A lysine on an exposed strand, flanked by acidic side chains and lying beside a hydrophobic patch, marks this site on tRNA 2-thiouridine synthesizing protein A from Anaerospora. The binder is a nanobody, numbered sequentially along its chain rather than by an antibody scheme. Every structure here is modeled, and every verdict on binding is a prediction drawn from the modeled interface, not a measurement.

The target, possibly one domain of the full protein: MEKKLDLRGLSCPIPLQEAKKALEQAATVLLAVDDQAARESIIRFANSQKYQVECITNNGSDFSLVIRK

The starting nanobody: QVQLVESGGGLVQPRGSLRLSCAASGFTSSIFFMSWYRQAPGKEREMVSTIISSGGYTNYSDSVKGRFTISRDNAKNTVYLHMNSLKPEDTAVYYCNAIIGRGGPWGQGTQVTVSS

Modelled complex:
């Protein structure tokens, strides 16, 4: 199951909290983020859990994060 | 208020092709994720494909990989599903979905029927 969240316009700690909740519910999570600190914190969390993470720069400061357990 | 309208469904023979469209209207500038789902009779709705706003990421369910292609035209706020090598198992109502925040609107669906 895939869960998708648009977290643009939100800043730490909310995007990481939402990412953690989504990863409890789905094996694949797609996130839109536009805060660099949020992006970095989510990537660090995914790496610490040994999840697969891909970051795609969308336009300007918008990022897509694809996280697979 | 965002509304999604699917079109392009119909009756097609096996191994045939069909192109679905999902047109978004209203205040659509913030739509990041667009997805196709489908629901066959007696089954749960399942994800078919997802595309991000730039088009730089696409994803497909295993059952359609290699046969279906998702694309988008941001100038028209429209997402397409190009379906090739159709099988009777692809018979379903196809829905598009947009994500705004933690959820978003669904279209009303378009029927695809692949004859057996």
């Amino acid at each position: 199951m895939e869960k998708k969240l648009d977290l643009r316009g939100l800043s730490c700690p909310i995007p990481l909290q939402e990412a953690k909740k989504a990863l409890e519910q789905a094996a694949t999570v797609l996130l839109a983020v536009d805060d660099q600190a949020a992006r970095e914190s989510i990537i660090r969390f995914a790496n610490s859990q040994k999840y697969q993470v891909e970051c795609i720069t969308n336009n300007g400061s918008d990022f897509s994060l694809v996280i697979r357990k | 208020q965002v509304q999604l309208v699917e079109s392009g469904g119909g009756l097609v023979q096996p191994r045939g092709s069909l192109r679905l469209s999902c047109a978004a209207s209203g205040f659509t500038s913030s739509i990041f994720f667009m997805s196709w789902y489908r629901q066959a009779p007696g089954k749960e709705r399942e994800m078919v494909s997802t595309i991000i706003s730039s088009g730089g990421y696409t994803n497909y369910s295993d059952s359609v990989k290699g046969r279906f292609t998702i694309s988008r035209d941001n100038a028209k706020n429209t997402v397409y599903l190009h379906m090739n090598s159709l099988k009777p198992e692809d018979t379903a109502v196809y829905y598009c979905n947009a994500i705004i925040g933690r959820g978003g609107p669904w279209g009303q669906g378009t029927q695809v029927t692949v004859s057996s």

The lysine is target K4, and in the starting model it hydrogen bonds to binder Y37 in the framework. Binder F32 and F33 in CDR1 and Y57 in CDR2 lie against the target's strands. Binder T50 and N59 hydrogen bond to target E2, while CDR3 runs along target K4, L5 and D6. This is the first baseline, and a design's edits carry forward only if it becomes the new one.

The first design pairs T50H with G56W in CDR2, and the calculation disfavors it. In the baseline, T50 hydrogen bonds to target E2 and G56 only grazes target I56. The edited nanobody has no reliable placement, so its contacts cannot be read. Both edits add bulk, and either could crowd the interface or distort the loop.

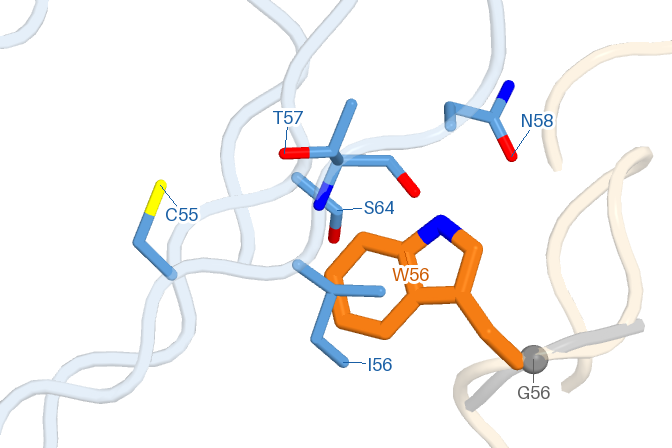
G56W is overlaid on the baseline pose near target I56, T57 and N58, with the old residue in gray, the new in orange and the target in blue. Here and below, any dashes link polar atoms that lie close in one sampled model; the text follows the consensus of the predictions, so the two can differ.

Y57V in CDR2 with G101E in CDR3 is also disfavored. Y57 originally covers target L30, I56 and V66, and G101 forms a main-chain hydrogen bond with the backbone of target D6. No dependable pose emerges afterward. Valine may be too short to span that hydrophobic patch, and glutamate would bring negative charge close to an aspartate.

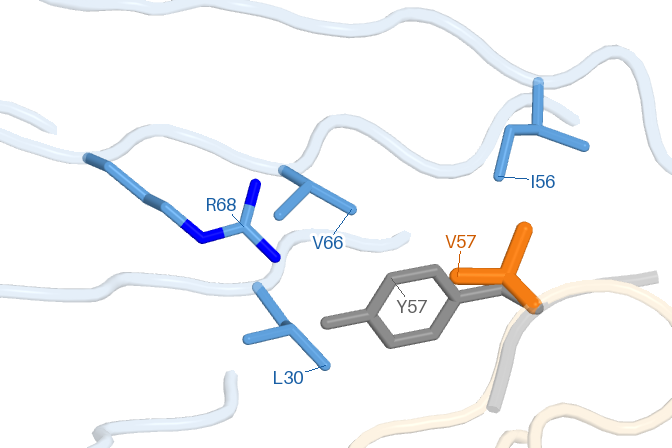
Y57V is superimposed on the baseline pose beside target L30, I56, V66 and R68.

The calculation disfavors S35R, a single edit in CDR1. The small serine sits just within reach of target K4, and with arginine there the model cannot settle on a complex. A long, positive side chain probably fits poorly next to that lysine, in both size and charge.

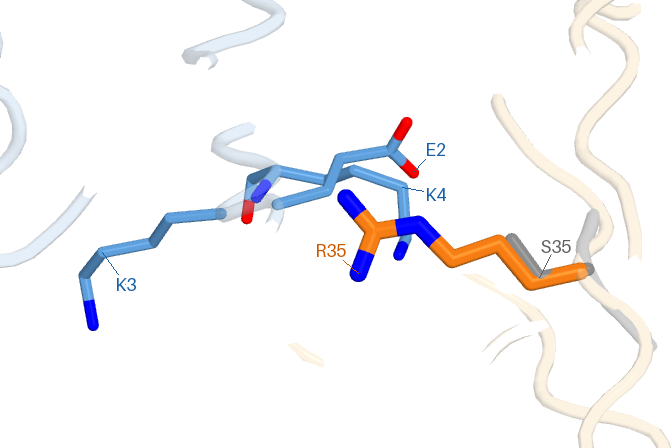
S35R is laid onto the baseline pose next to target E2, K3 and K4.

Combining F33L in CDR1 with S53N in CDR2 gives a disfavored design. The baseline's F33 ring rests on target K4, L5, L30, L31 and A32, and S53 hydrogen bonds to target N58. The new arrangement is uncertain. Leucine keeps the hydrophobic character but lacks the broad, flat face of a ring, which may matter here, though S53N could also contribute.

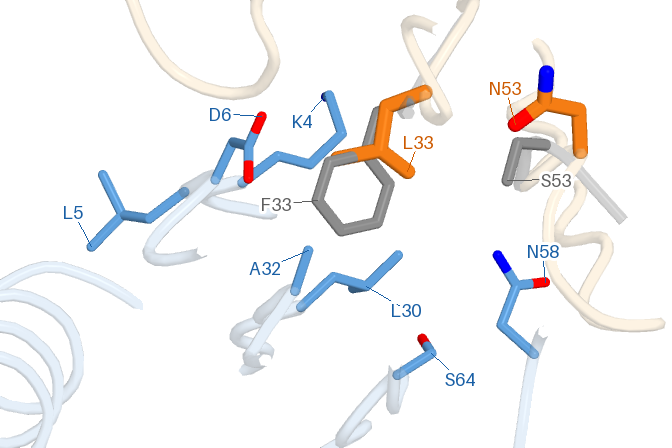
F33L and S53N are overlaid on the baseline pose among target K4, L30, A32 and N58.

F33L appears next with N59D in CDR2, and this pair is disfavored too. Binder N59 hydrogen bonds to target E2 in the baseline, so aspartate would replace a hydrogen-bond donor with a like charge. Again there is no trustworthy pose. Suspicion falls on the shared F33L, but neither design tests it alone.

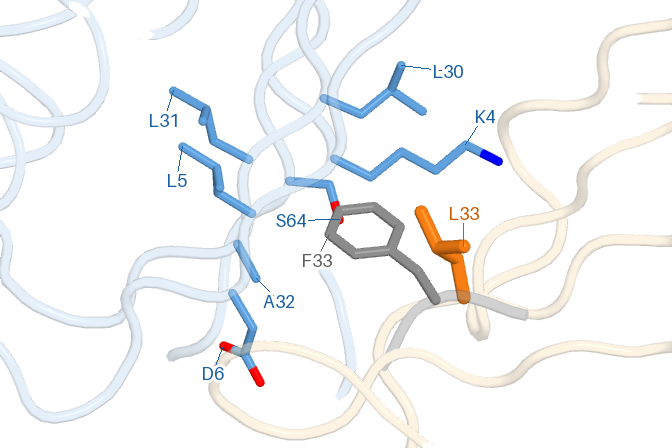
F33L is shown with target K4, L5, L30, L31 and A32.

I52P, alone in CDR2, is disfavored by the calculation. The isoleucine only brushes target I56, N58 and S64, so its contacts hardly explain why the edited nanobody cannot be placed with confidence. Proline restricts the backbone and removes an amide hydrogen, and it may alter the shape of CDR2.

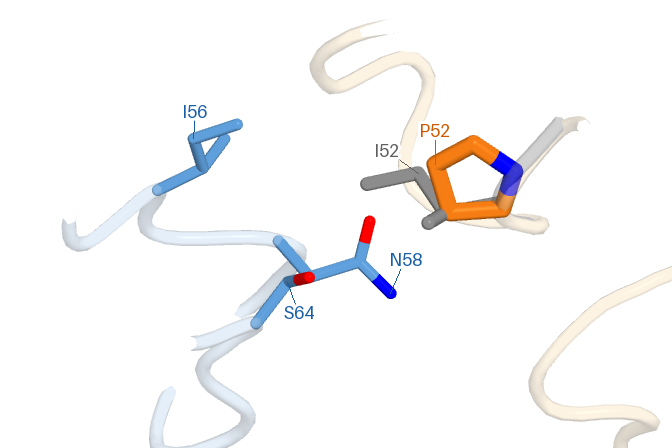
I52P is set onto the baseline pose near target I56, N58 and S64.

A design carrying I31Q in CDR1 and Y57M in CDR2 is disfavored, leaving the starting sequence as the baseline. I31 has only marginal contact with target R8, whereas Y57 lies across target L30, I56 and V66. The new complex is too uncertain to interpret. Flexible methionine may be a poor substitute for a rigid ring, although the effect of glutamine cannot be separated out.

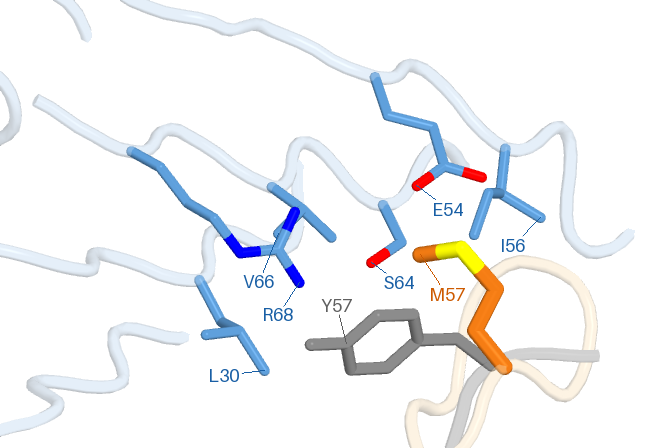
Y57M is overlaid on the baseline pose beside target L30, I56 and V66.

F32I in CDR1 with I99T in CDR3 is strongly favored by the calculation and becomes the baseline. I32 keeps the phenylalanine's contacts with target R8, A32 and N58 but gives up target S64, while T99 sits against target K4 and L5 as isoleucine does. Most changes occur elsewhere. Binder F33 now reaches target S64, binder S35 hydrogen bonds to target K4, and binder M47 meets target E2. Hydrogen bonds to target N58 from binder S53 and the S54 backbone disappear. The smaller side chains may let the nanobody settle differently against the strands, but neither edit can be credited alone.

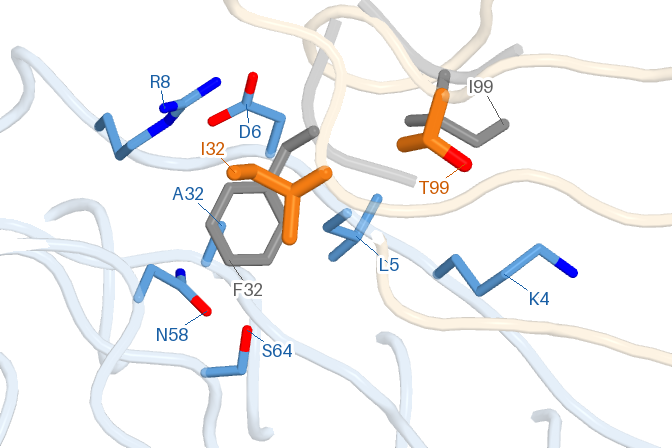
F32I and I99T are shown with target K4, L5, R8, A32 and N58.

The calculation favors adding I100R in CDR3, so this edit carries forward too. Both isoleucine and arginine merely skim target D6, and binder S54 stops resting against target N58. These contacts do not explain the gain. Longer-range attraction to the aspartate, or a more polar residue at the interface edge, might help, but no salt bridge appears at this position.

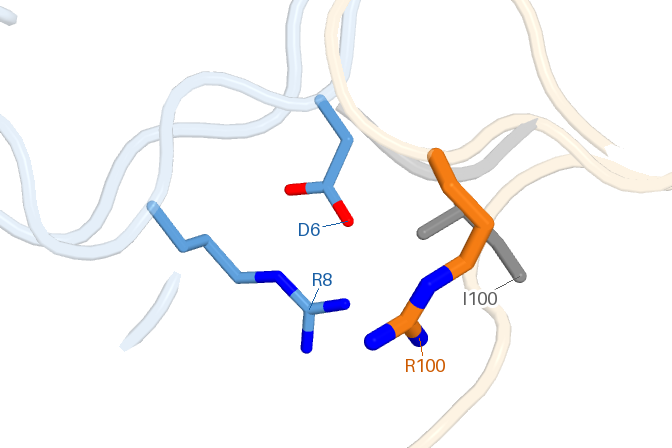
I100R is shown beside target D6 and R8.

G101K, at the next position in CDR3, is disfavored. Lysine lies against target D6 and R8 and hydrogen bonds to the backbone of that arginine. In exchange, the main-chain bond to target D6 is lost, and binder R102 leaves target L5. The new side-chain contacts apparently do not make up for the backbone pairing that glycine allows.

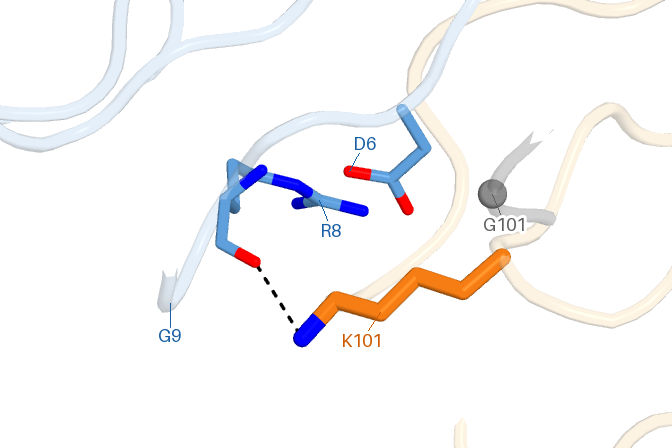
G101K is shown with target D6, R8 and G9.

Together, F33H in CDR1 and R102G in CDR3 are strongly disfavored. In the current baseline, F33 contacts target K4, L30, L31, A32 and S64, while R102 rests on target L5 and forms a salt bridge with target E18. The edited design has no reliable pose. Histidine puts a polar ring on a largely hydrophobic surface and glycine removes the charged side chain, so both are plausible costs.

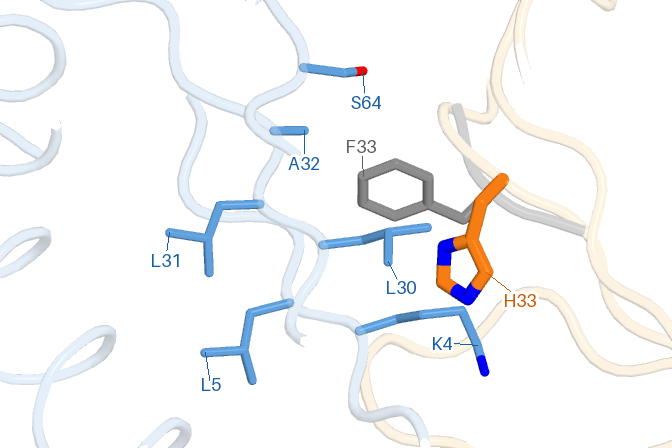
F33H is superimposed on the baseline pose among target K4, L30, A32 and S64.

The calculation strongly disfavors T50D with Y57R, both in CDR2. Baseline T50 and Y57 each hydrogen bond to target E2, with the threonine also touching target K4 and the tyrosine covering target L30 and V66. No convincing placement survives the edits. Aspartate may repel the glutamate, and arginine may cover the hydrophobic pair less well than a ring does.

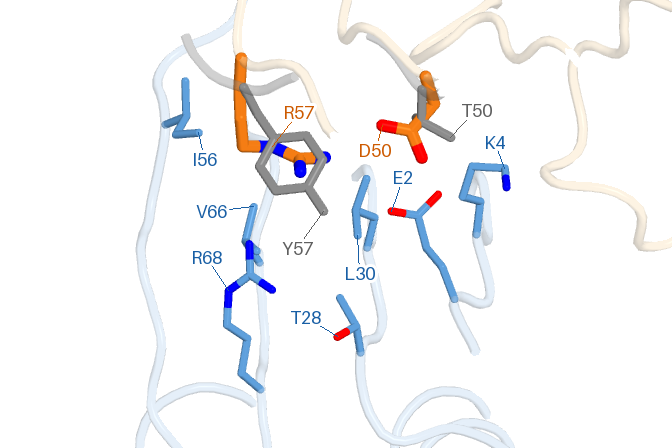
Y57R and T50D are laid onto the baseline pose near target E2, K4, L30 and V66.

F33I in CDR1 plus Y57D in CDR2 is likewise disfavored by a wide margin. This design removes both aromatic rings that meet target L30, and its position on the target is unresolved. Branched isoleucine may not reproduce the flat phenylalanine contact, and burying aspartate against target L30 and V66 is expected to be costly.

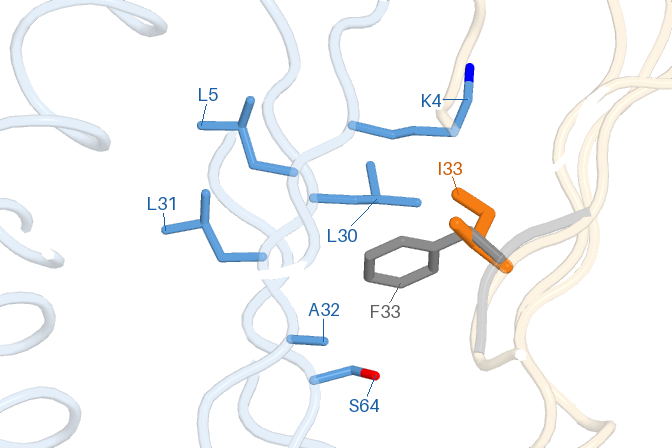
F33I is overlaid on the baseline pose with target K4, L30, L31 and A32.

On its own, G101F in CDR3 is strongly disfavored. Phenylalanine finds hydrophobic partners in target L7 and L10, but the backbone hydrogen bond with target D6 is gone. As with lysine, making room for a side chain seems to draw the loop out of its pairing with the target strand.

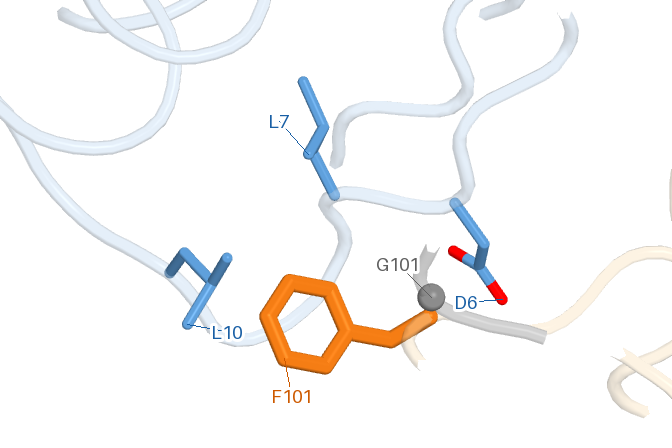
G101F is shown with target D6, L7 and L10.

Reversing the CDR1 edit with I32F while making T99V in CDR3 gives a strongly disfavored design. The edited positions keep their partners, target R8, A32 and N58 for the first and target K4 and L5 for the second. Around them, binder F33 loses target S64, binder I52 shifts from target L30 and S64 to I56, and the binder S54 backbone regains its bond to target N58. This partial return to the starting arrangement suggests that these positions govern how the nanobody sits. Valine is close to threonine in size, so the cost could come from the missing hydroxyl, the restored ring or both.

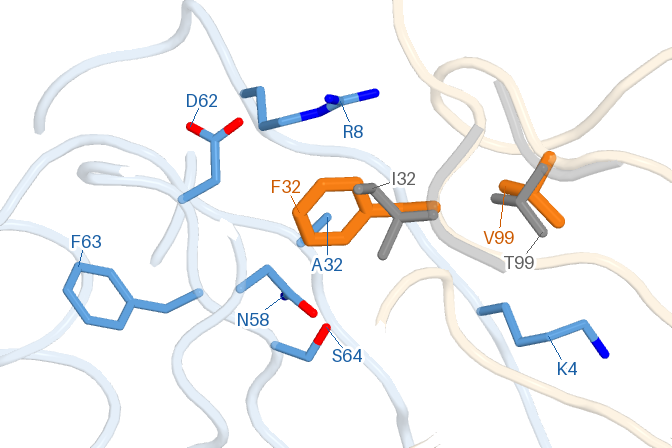
I32F and T99V are shown with target K4, R8, A32, N58 and S64.

S30R with I31L in CDR1 is favored by the calculation, and both edits enter the baseline. Serine hydrogen bonds to target R8 through both backbone and side chain. Arginine keeps the backbone bond, lies against target N59 and forms a salt bridge with target D62, although it also brings its positive charge near target R8. Neither residue at binder position 31 holds a steady contact, and binder I52 loses target L30. The salt bridge is a plausible source of the gain, but an indirect effect of L31 is not excluded.

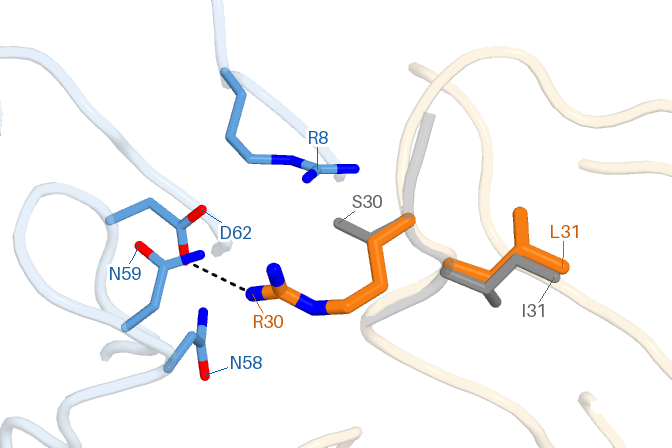
S30R and I31L are shown near target R8, N58, N59 and D62.

The CDR3 pair R100F and G101R is disfavored. Binder position 100 stays at the fringe of target D6 with either side chain, while arginine at 101 trades the main-chain hydrogen bond for a glancing contact with that aspartate. The lost bond fits the other glycine replacements, though removing the previously favored R100 may add to the cost.

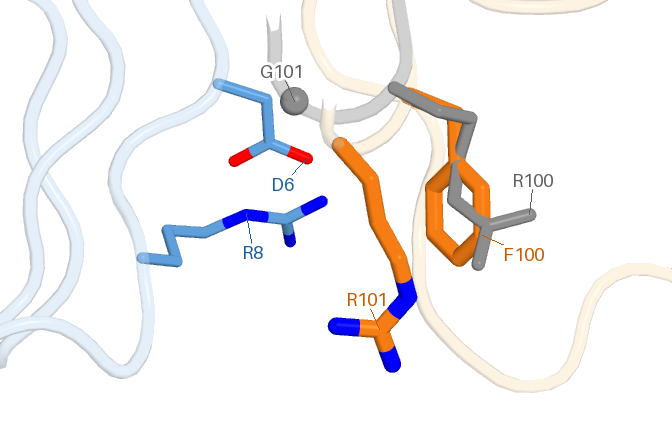
G101R and R100F are shown beside target D6 and R8.

The best design overall carries S30R, I31L, F32I, I99T and I100R. The calculation strongly favors it over the start, and its interface is predicted with confidence.

Its sequence: QVQLVESGGGLVQPRGSLRLSCAASGFTSRLIFMSWYRQAPGKEREMVSTIISSGGYTNYSDSVKGRFTISRDNAKNTVYLHMNSLKPEDTAVYYCNATRGRGGPWGQGTQVTVSS

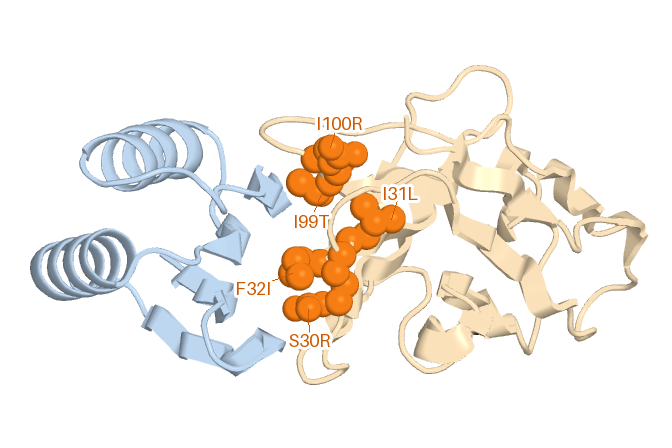
The final complex shows the target in pale blue and the binder in pale orange, with side chains that differ from the start as orange spheres.

The predictions favor a binder that covers the hydrophobic patch around target L30 with aromatic rings and meets the neighboring charges with neutral polar groups. Binder F33 and Y57 supply the rings, and every design replacing either is disfavored, though always alongside another edit. Binder S35 and Y37 hydrogen bond to target K4, while binder T50, Y57 and N59 do the same for target E2. In CDR3, glycine is preferred at 101, where it pairs with the backbone of target D6. Isoleucine at binder position 32 and threonine at 99 are favored as a pair.

At the edges, the favored design uses arginine: binder R30 reaches target D62, binder R102 reaches target E18, and binder R100 improves predicted binding without a clear partner. The predictions argue against arginine at binder position 35, proline at 52 and, less directly, acidic residues facing target E2. They also argue against large side chains at binder position 101, even when these make new contacts of their own.